Our target is a bacterial protein with a PadR N-terminal domain, a fold found in transcription regulators.

Its sequence is: MIRDIFLGFIRVHLLYHASKEAIFGLDMIRELERHGYQLSPGTLYPILHKLESEGYLTSEKRVFSGKVRKYYRTSDSGNEALKMATIQVVELIREIGIN

The starting design is a 92-residue minibinder: HNKEKEVAEFAETIMKLIREAAKLKGDDFKKKMIEILREVLKAVDELGSAKYLFRLSDKVAEEAKKEDPEARRIAYFISHIIYVFAAYVDLQ

Co-folded model of the target and the binder:
């Protein structure tokens, strides 16, 4: 149960960052580590691929320092999903805090 | 007057409650966790902006690194919740 909740937080975190700027997977590992998510590339990239397959992320290849890197941005449907997910989490926490 | 001072005060209060929760079990732990969530909701209402909520989330995550494993785990969980509230406020 707690692990499933953290996956949800990771997805929200990724979608939010990718909605503000293009993200590269290794940079996201460092950002998520700041928040206590100790993800390997072997764990993070499947999450990114699933978000892309769901239509919530789009990707493009860019050249950075002579290297080709895959960058992700949140799609229009991803922004809608992100907004709904934040609303649902907020409503749940408010219900719990009232009780 | 100063929202930065309020952020620091909320972070201090939240971390105090988290350290208390880390020492509790069963129903006492559950009650303390609800108390922490109520403090988060108070911070959302009083800080009122995504900017200061992101700063609060970052501050709690930063303080988590200084804690024993049990308190650190709770603090990261609470930091993530604050992050979601900040994102929610920003997306309104």
């Amino acid at each position: 149960m707690i692990r499933d909740i953290f996956l949800g937080f990771i997805r929200v975190h990724l979608l939010y960052h990718a909605s503000k700027e293009a993200i590269f997977g290794l940079d996201m590992i460092r950002e998520l580590e700041r928040h206590g998510y100790q993800l390997s590339p072997g764990t993070l990239y499947p999450i990114l691929h699933k978000l892309e397959s769901e239509g919530y992320l789009t990707s493009e290849k860019r050249v950075f320092s002579g290297k080709v890197r895959k960058y992700y941005r949140t799609s229009d449907s991803g922004n809608e999903a992100l907004k709904m997910a934040t609303i649902q989490v907020v409503e749940l926490i408010r219900e719990i805090g009232i009780n | 007057h100063n929202k930065e001072k309020e952020v620091a005060e909320f972070a201090e209060t939240i971390m105090k409650l988290i350290r208390e929760a880390a020492k509790l079990k069963g129903d006492d732990f559950k009650k303390k966790m609800i108390e922490i969530l109520r403090e988060v909701l108070k911070a959302v209402d009083e800080l009122g902006s995504a900017k200061y909520l992101f700063r609060l989330s970052d501050k709690v995550a930063e303080e988590a690194k200084k804690e024993d494993p049990e308190a650190r785990r709770i603090a990261y969980f609470i930091s993530h919740i604050i992050y979601v509230f900040a994102a929610y406020v920003d997306l309104q």

The site is largely helical. On the target, Phe6, Phe9, His13 and Tyr16 line one side and a stretch from Leu82 to Gly97 the other, with Arg34, His35 and Tyr37 nearby. The binder lays its fourth helix across this surface, supported by its second and third.

All structures and outcomes here are computed predictions, with no measured affinities behind them. Each trial mutates the binder and is compared with the template, the best design so far.

The first trial, Phe54→Ser/Lys65→Phe/Phe85→His/Ala87→Lys, is predicted to be severely damaging. In the template, Phe54 and Ala87 rest against target Tyr16, Phe85 covers target Val90 and Ile93, and Lys65 grazes target Arg34. The mutant has no reliable docked structure. Making nonpolar contacts polar is a plausible cause, but no single mutation can be blamed.

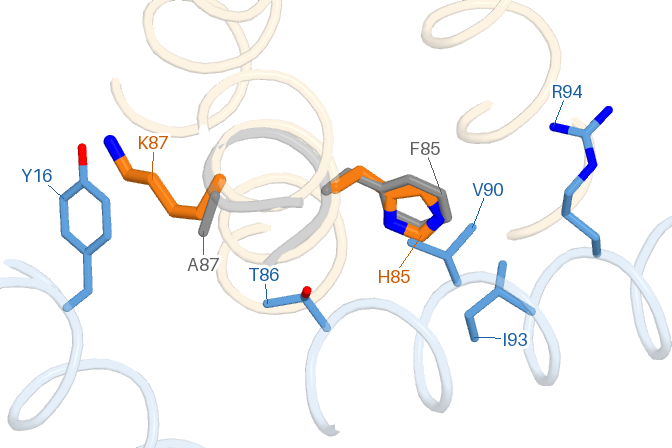
Phe85→His/Ala87→Lys near target Tyr16, Val90 and Ile93, with old side chains gray, new ones orange and target residues blue. Throughout, dashed lines are the polar contacts of just the one model drawn; the description keeps to bonds found in a majority of the models.

With Leu41→Arg/Ser57→Gly/Phe77→Asp/Phe85→Tyr, predicted affinity falls, and again the binder cannot be placed with confidence. Leu41 lay against target Arg94, and Ser57 brushed target His35. Phe77 met target Phe6 and Phe9, an aromatic patch that seems a poor home for aspartate, though the other mutations, including the new hydroxyl at 85, may contribute.

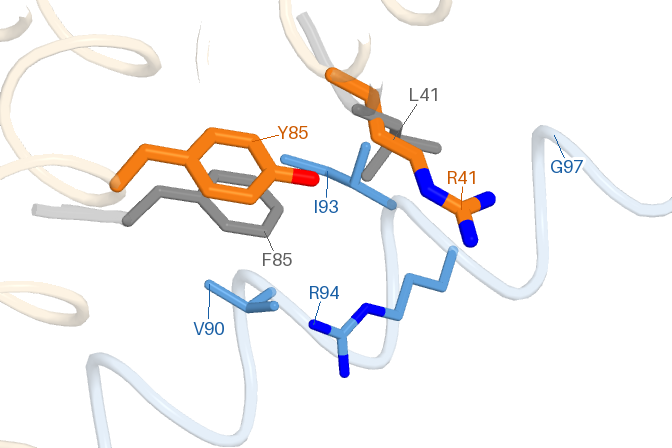
Phe85→Tyr/Leu41→Arg beside target Val90, Ile93 and Arg94.

Phe54→Tyr, on the third helix, is predicted to diminish binding. It only adds a hydroxyl to the ring that touches target Tyr16. Perhaps that polar group is hard to accommodate, but the modelled complex is too uncertain to say.

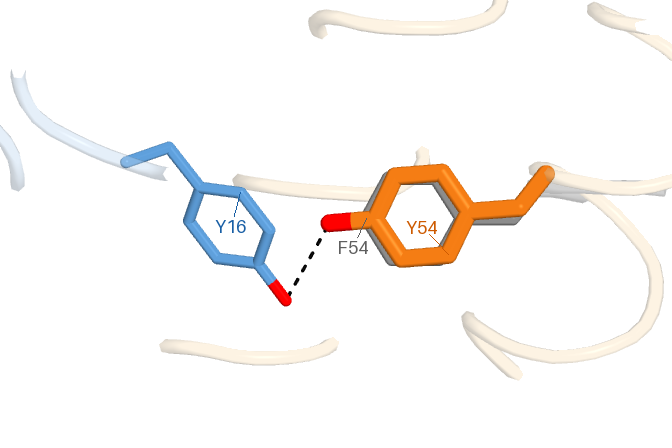
Phe54→Tyr beside target Tyr16.

Next, Tyr83→Glu is predicted to be damaging. The tyrosine sits against target His13, Tyr16 and His35 and hydrogen-bonds to His17. Glutamate forms hydrogen bonds to target His13 and His35 but loses Tyr16 and His17. The new bonds apparently cannot replace a broad aromatic surface.

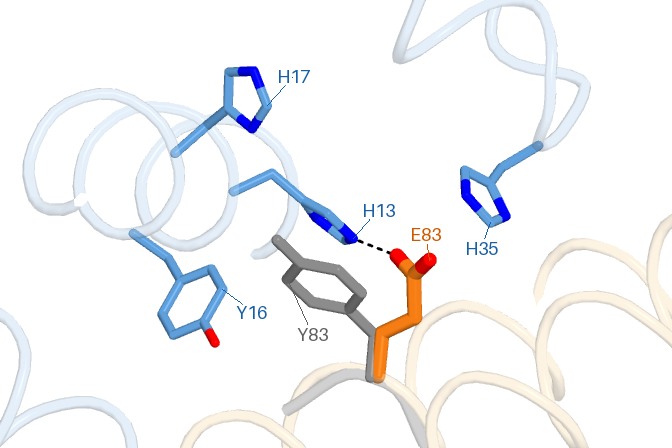
Tyr83→Glu among target His13, Tyr16, His17 and His35.

For Tyr88→Ile, predicted affinity falls sharply, and no dependable binding arrangement emerges. Tyrosine stretches across target Thr86, Ile87 and Val90. Isoleucine is hydrophobic, but being short and branched close to the backbone, it may lack the reach.

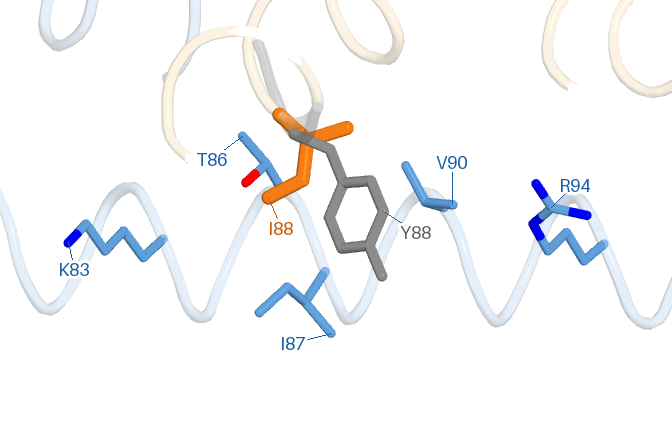
Tyr88→Ile facing target Thr86, Ile87 and Val90.

Arg73→Leu is predicted to boost binding. The arginine, early in the fourth helix, has no stable partner on the target, whereas leucine settles against target Phe6. The benefit could come from that contact or simply from removing a charge near a nonpolar patch. This design becomes the template.

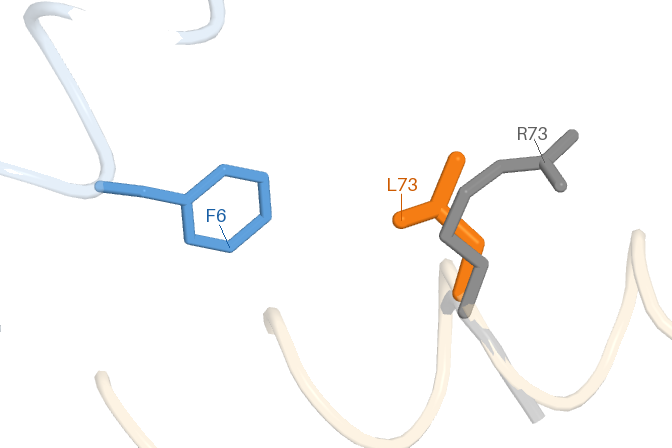
Arg73→Leu beside target Phe6.

The combination Arg38→Lys/Tyr83→Trp/Val84→Ala/Leu91→Pro is predicted to diminish binding greatly. Lysine loses the arginine's hydrogen bonds to the backbone of target Gly97 and Asn99. Tryptophan picks up target Val12 but gives up His17 and His35, while alanine keeps target Val89 and loses Phe9 and Thr86. Proline, which tends to disrupt helices, leaves target Leu82. Neighboring contacts shift too, and we cannot separate these effects.

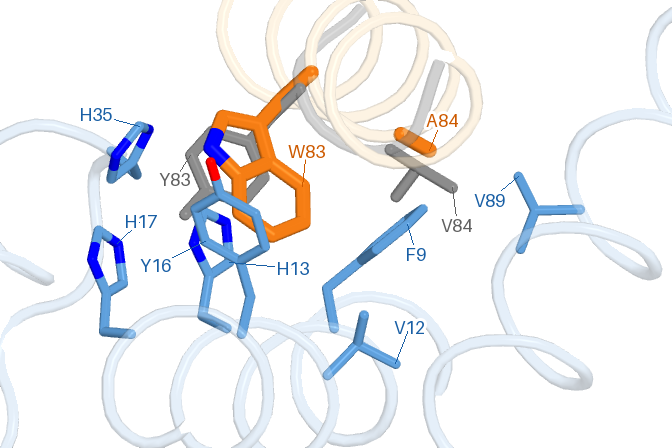
Tyr83→Trp/Val84→Ala near target Phe9, Val12, His13, Tyr16 and Val89.

Val84→Tyr is predicted to be highly damaging. Valine nestles among target Phe9, Thr86 and Val89, and tyrosine keeps those neighbors while adding Val12. Touching more of the target need not help: the ring probably crowds a space suited to a small side chain.

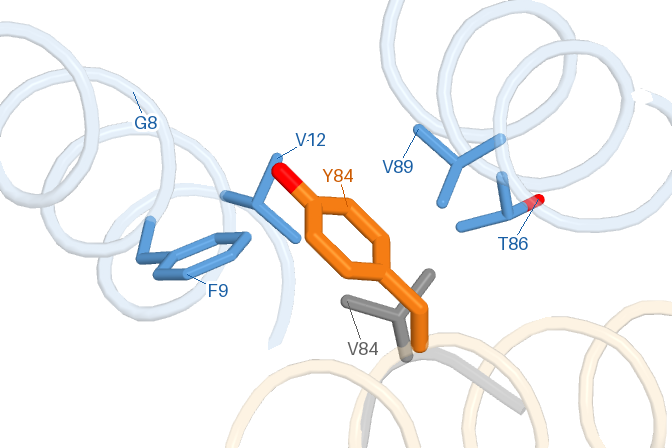
Val84→Tyr among target Phe9, Val12, Thr86 and Val89.

When we make Ile81→Asp, predicted affinity falls. Both side chains touch target Ile93, so the likely difference is chemical. A carboxylate pressed against a hydrocarbon gives up water and gains no polar partner there.

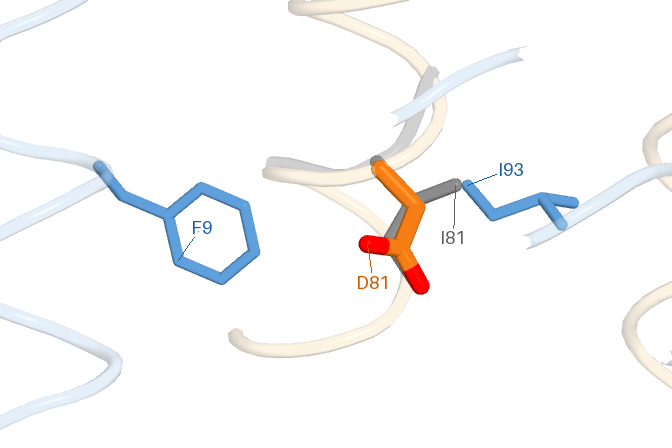
Ile81→Asp near target Phe9 and Ile93.

Ala87→Val is predicted to be advantageous. Alanine reaches only target Tyr16, while valine also meets Leu82 and Thr86, seemingly filling spare room. Nearby, binder Tyr83 gains target Val12, and binder Leu91 gains target Lys83. We carry the valine forward.

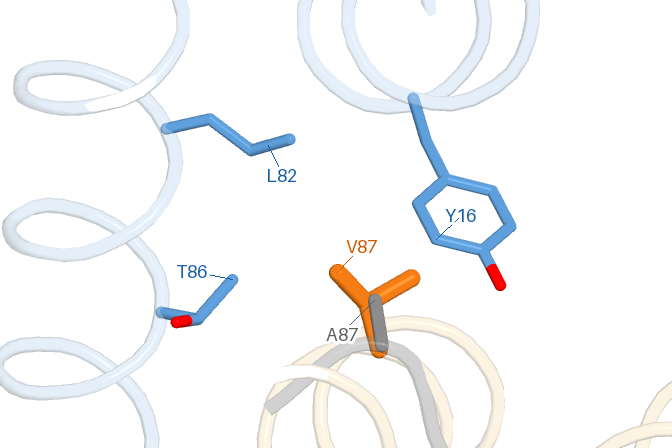
Ala87→Val among target Tyr16, Leu82 and Thr86.

At the same position, Val87→Phe is predicted to diminish binding. The ring keeps target Tyr16 but trades Leu82 and Thr86 for Val12 and His13, and the contacts just gained by binder Tyr83 and Leu91 disappear. The space appears to fit valine better than something smaller or much larger.

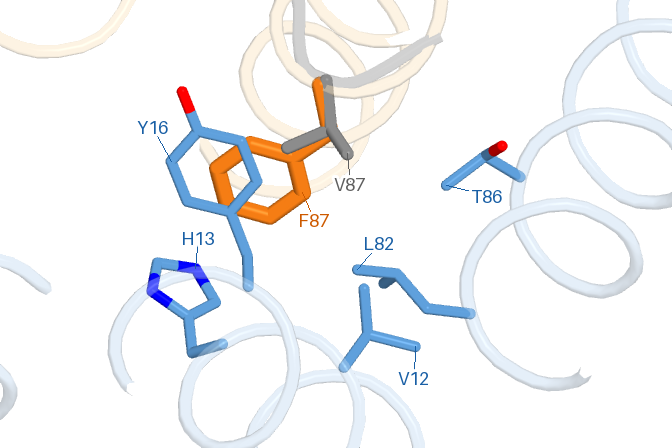
Val87→Phe among target Val12, His13, Tyr16, Leu82 and Thr86.

With His80→Asp, predicted affinity rises. Histidine touches target Phe6, Phe9, His35 and Tyr37, hydrogen-bonding to Tyr37 and the His35 backbone. Aspartate lets go of target Phe6 and His35, keeps Phe9 and the Tyr37 bond, and adds a hydrogen bond to His13. Unlike at position 81, the carboxylate finds hydrogen-bond donors, which may explain the difference. Asp80 joins the template.

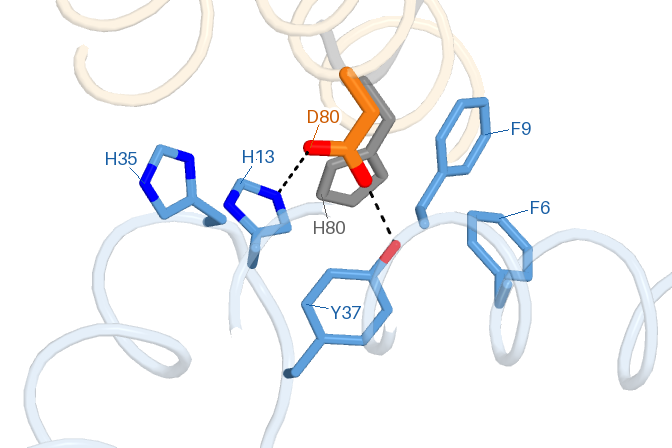
His80→Asp among target Phe6, Phe9, His13, His35 and Tyr37.

Leu37→Phe/Glu70→Lys/Tyr76→Ile/Val89→Ile is predicted to boost binding. On the second helix, Phe37 keeps target Ile93 and extends to Ile96. Ile76 keeps target Gly36 and exchanges His35 for Phe6 and Tyr37, while binder Ala61 now meets target His35. Binder positions 70 and 89 make no lasting contact before or after. Broader nonpolar packing may be responsible, but the credit belongs to the set, which we keep whole.

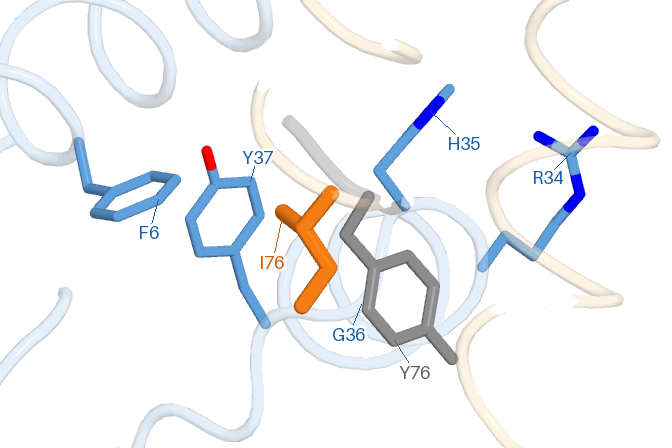
Tyr76→Ile near target Phe6, His35, Gly36 and Tyr37.

Leu73→Gly is predicted to be tolerated, with little change in binding, and the template keeps leucine. Glycine all but loses the contact with target Phe6. This suggests that the earlier gain owed more to removing arginine than to adding leucine.

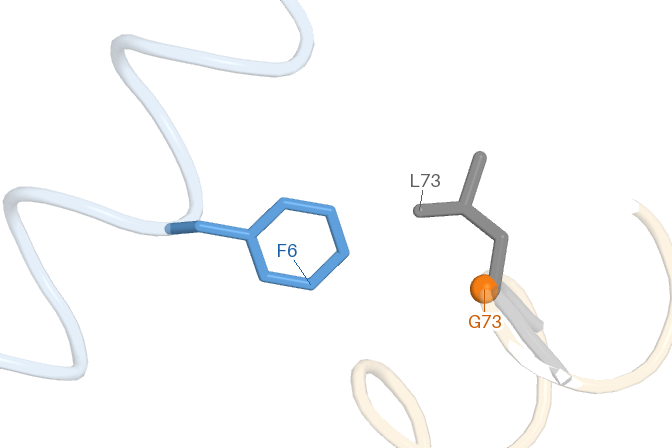
Leu73→Gly beside target Phe6.

Under Leu41→Thr/Lys65→Arg/Ile76→Leu/Tyr83→Phe, predicted affinity falls. Threonine only skims target Ile93 and Arg94, where leucine sat firmly, and Leu76 loses target Tyr37. Arg65 gains a hydrogen bond to the backbone of target Glu33, Phe83 adds target Tyr16, and binder Asp45 forms a salt bridge with target Arg94. These gains may not cover the lost packing.

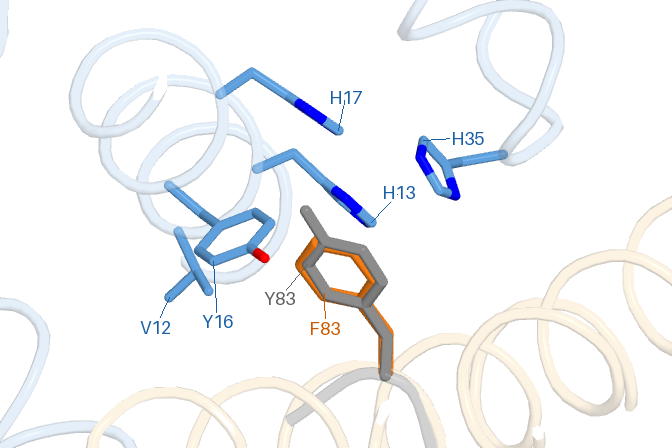
Tyr83→Phe near target Val12, His13, Tyr16 and His35.

Tyr83→Phe alone is predicted to be tolerated, leaving the template as it is. The ring keeps target Val12, His13 and His35 and adds Tyr16, although binder Tyr88 loses target Thr86 and binder Asp90 stops packing against target Tyr16. The hydroxyl seems dispensable, so the previous trial's decline probably involves its other mutations.

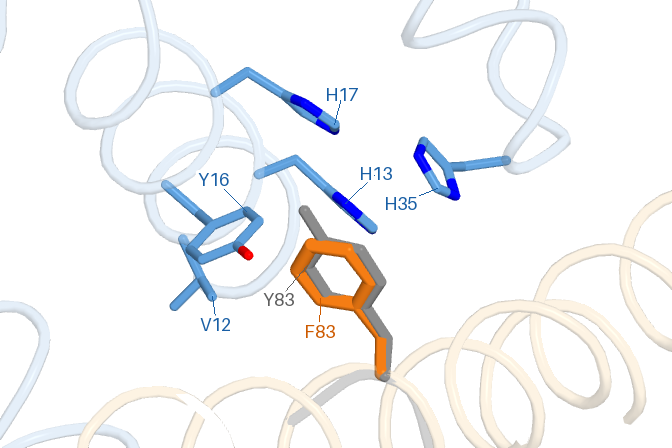
Tyr83→Phe on its own, with target Val12, His13, Tyr16, His17 and His35.

Tyr88→Arg is predicted to leave binding about the same, and tyrosine stays. Arginine lies across the same target residues, Thr86, Ile87 and Val90, presumably using its long hydrocarbon stem. Set beside the isoleucine result, this suggests that reach matters more here than aromaticity.

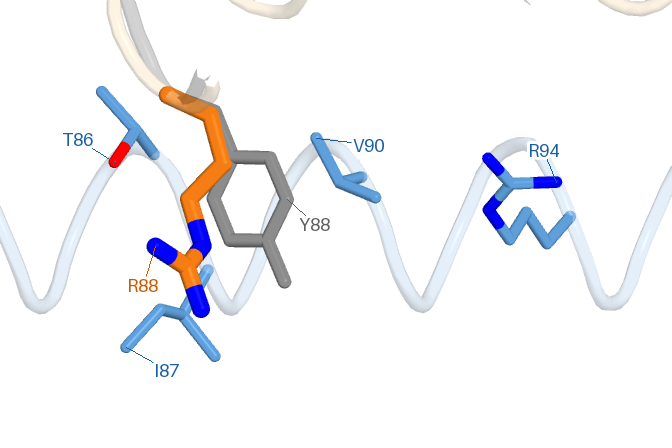
Tyr88→Arg facing target Thr86, Ile87, Val90 and Arg94.

The best design overall carries Leu37→Phe/Glu70→Lys/Arg73→Leu/Tyr76→Ile/His80→Asp/Ala87→Val/Val89→Ile. Its interface is modelled with confidence, and its predicted binding is far better than the starting design's.

Its sequence is: HNKEKEVAEFAETIMKLIREAAKLKGDDFKKKMIEIFREVLKAVDELGSAKYLFRLSDKVAEEAKKEDPKARLIAIFISDIIYVFAVYIDLQ

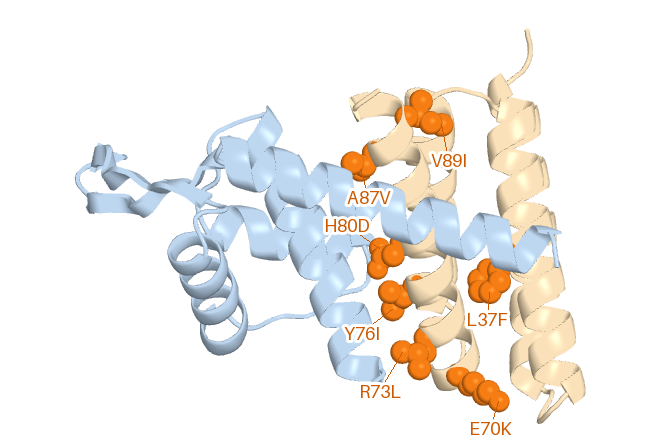
The final complex, with the target pale blue, the binder pale orange and side chains that differ from the start as orange spheres.

So what does this target want? The predictions favor a largely nonpolar helix face with carefully sized side chains. That means valine at binder positions 84 and 87, a hydrophobic residue at 81 against target Ile93, tyrosine or phenylalanine at 83, a long side chain at 88, and phenylalanine at 54 beside target Tyr16. Binder Phe37, Leu41, Ile76, Phe77, Phe85 and Leu91 complete the packing, though none was tested alone.

Polar groups are favored where they have partners, above all binder Asp80 with target His13 and Tyr37. The model also retains binder Arg38 bonded to the target's Gly97 backbone, and salt bridges from binder Asp58 and Asp90 to target Arg34 and Lys20, respectively. The predictions argue against large rings at 84 or 87, acids at 81 or 83, tyrosine at 54, arginine at 73 and isoleucine at 88.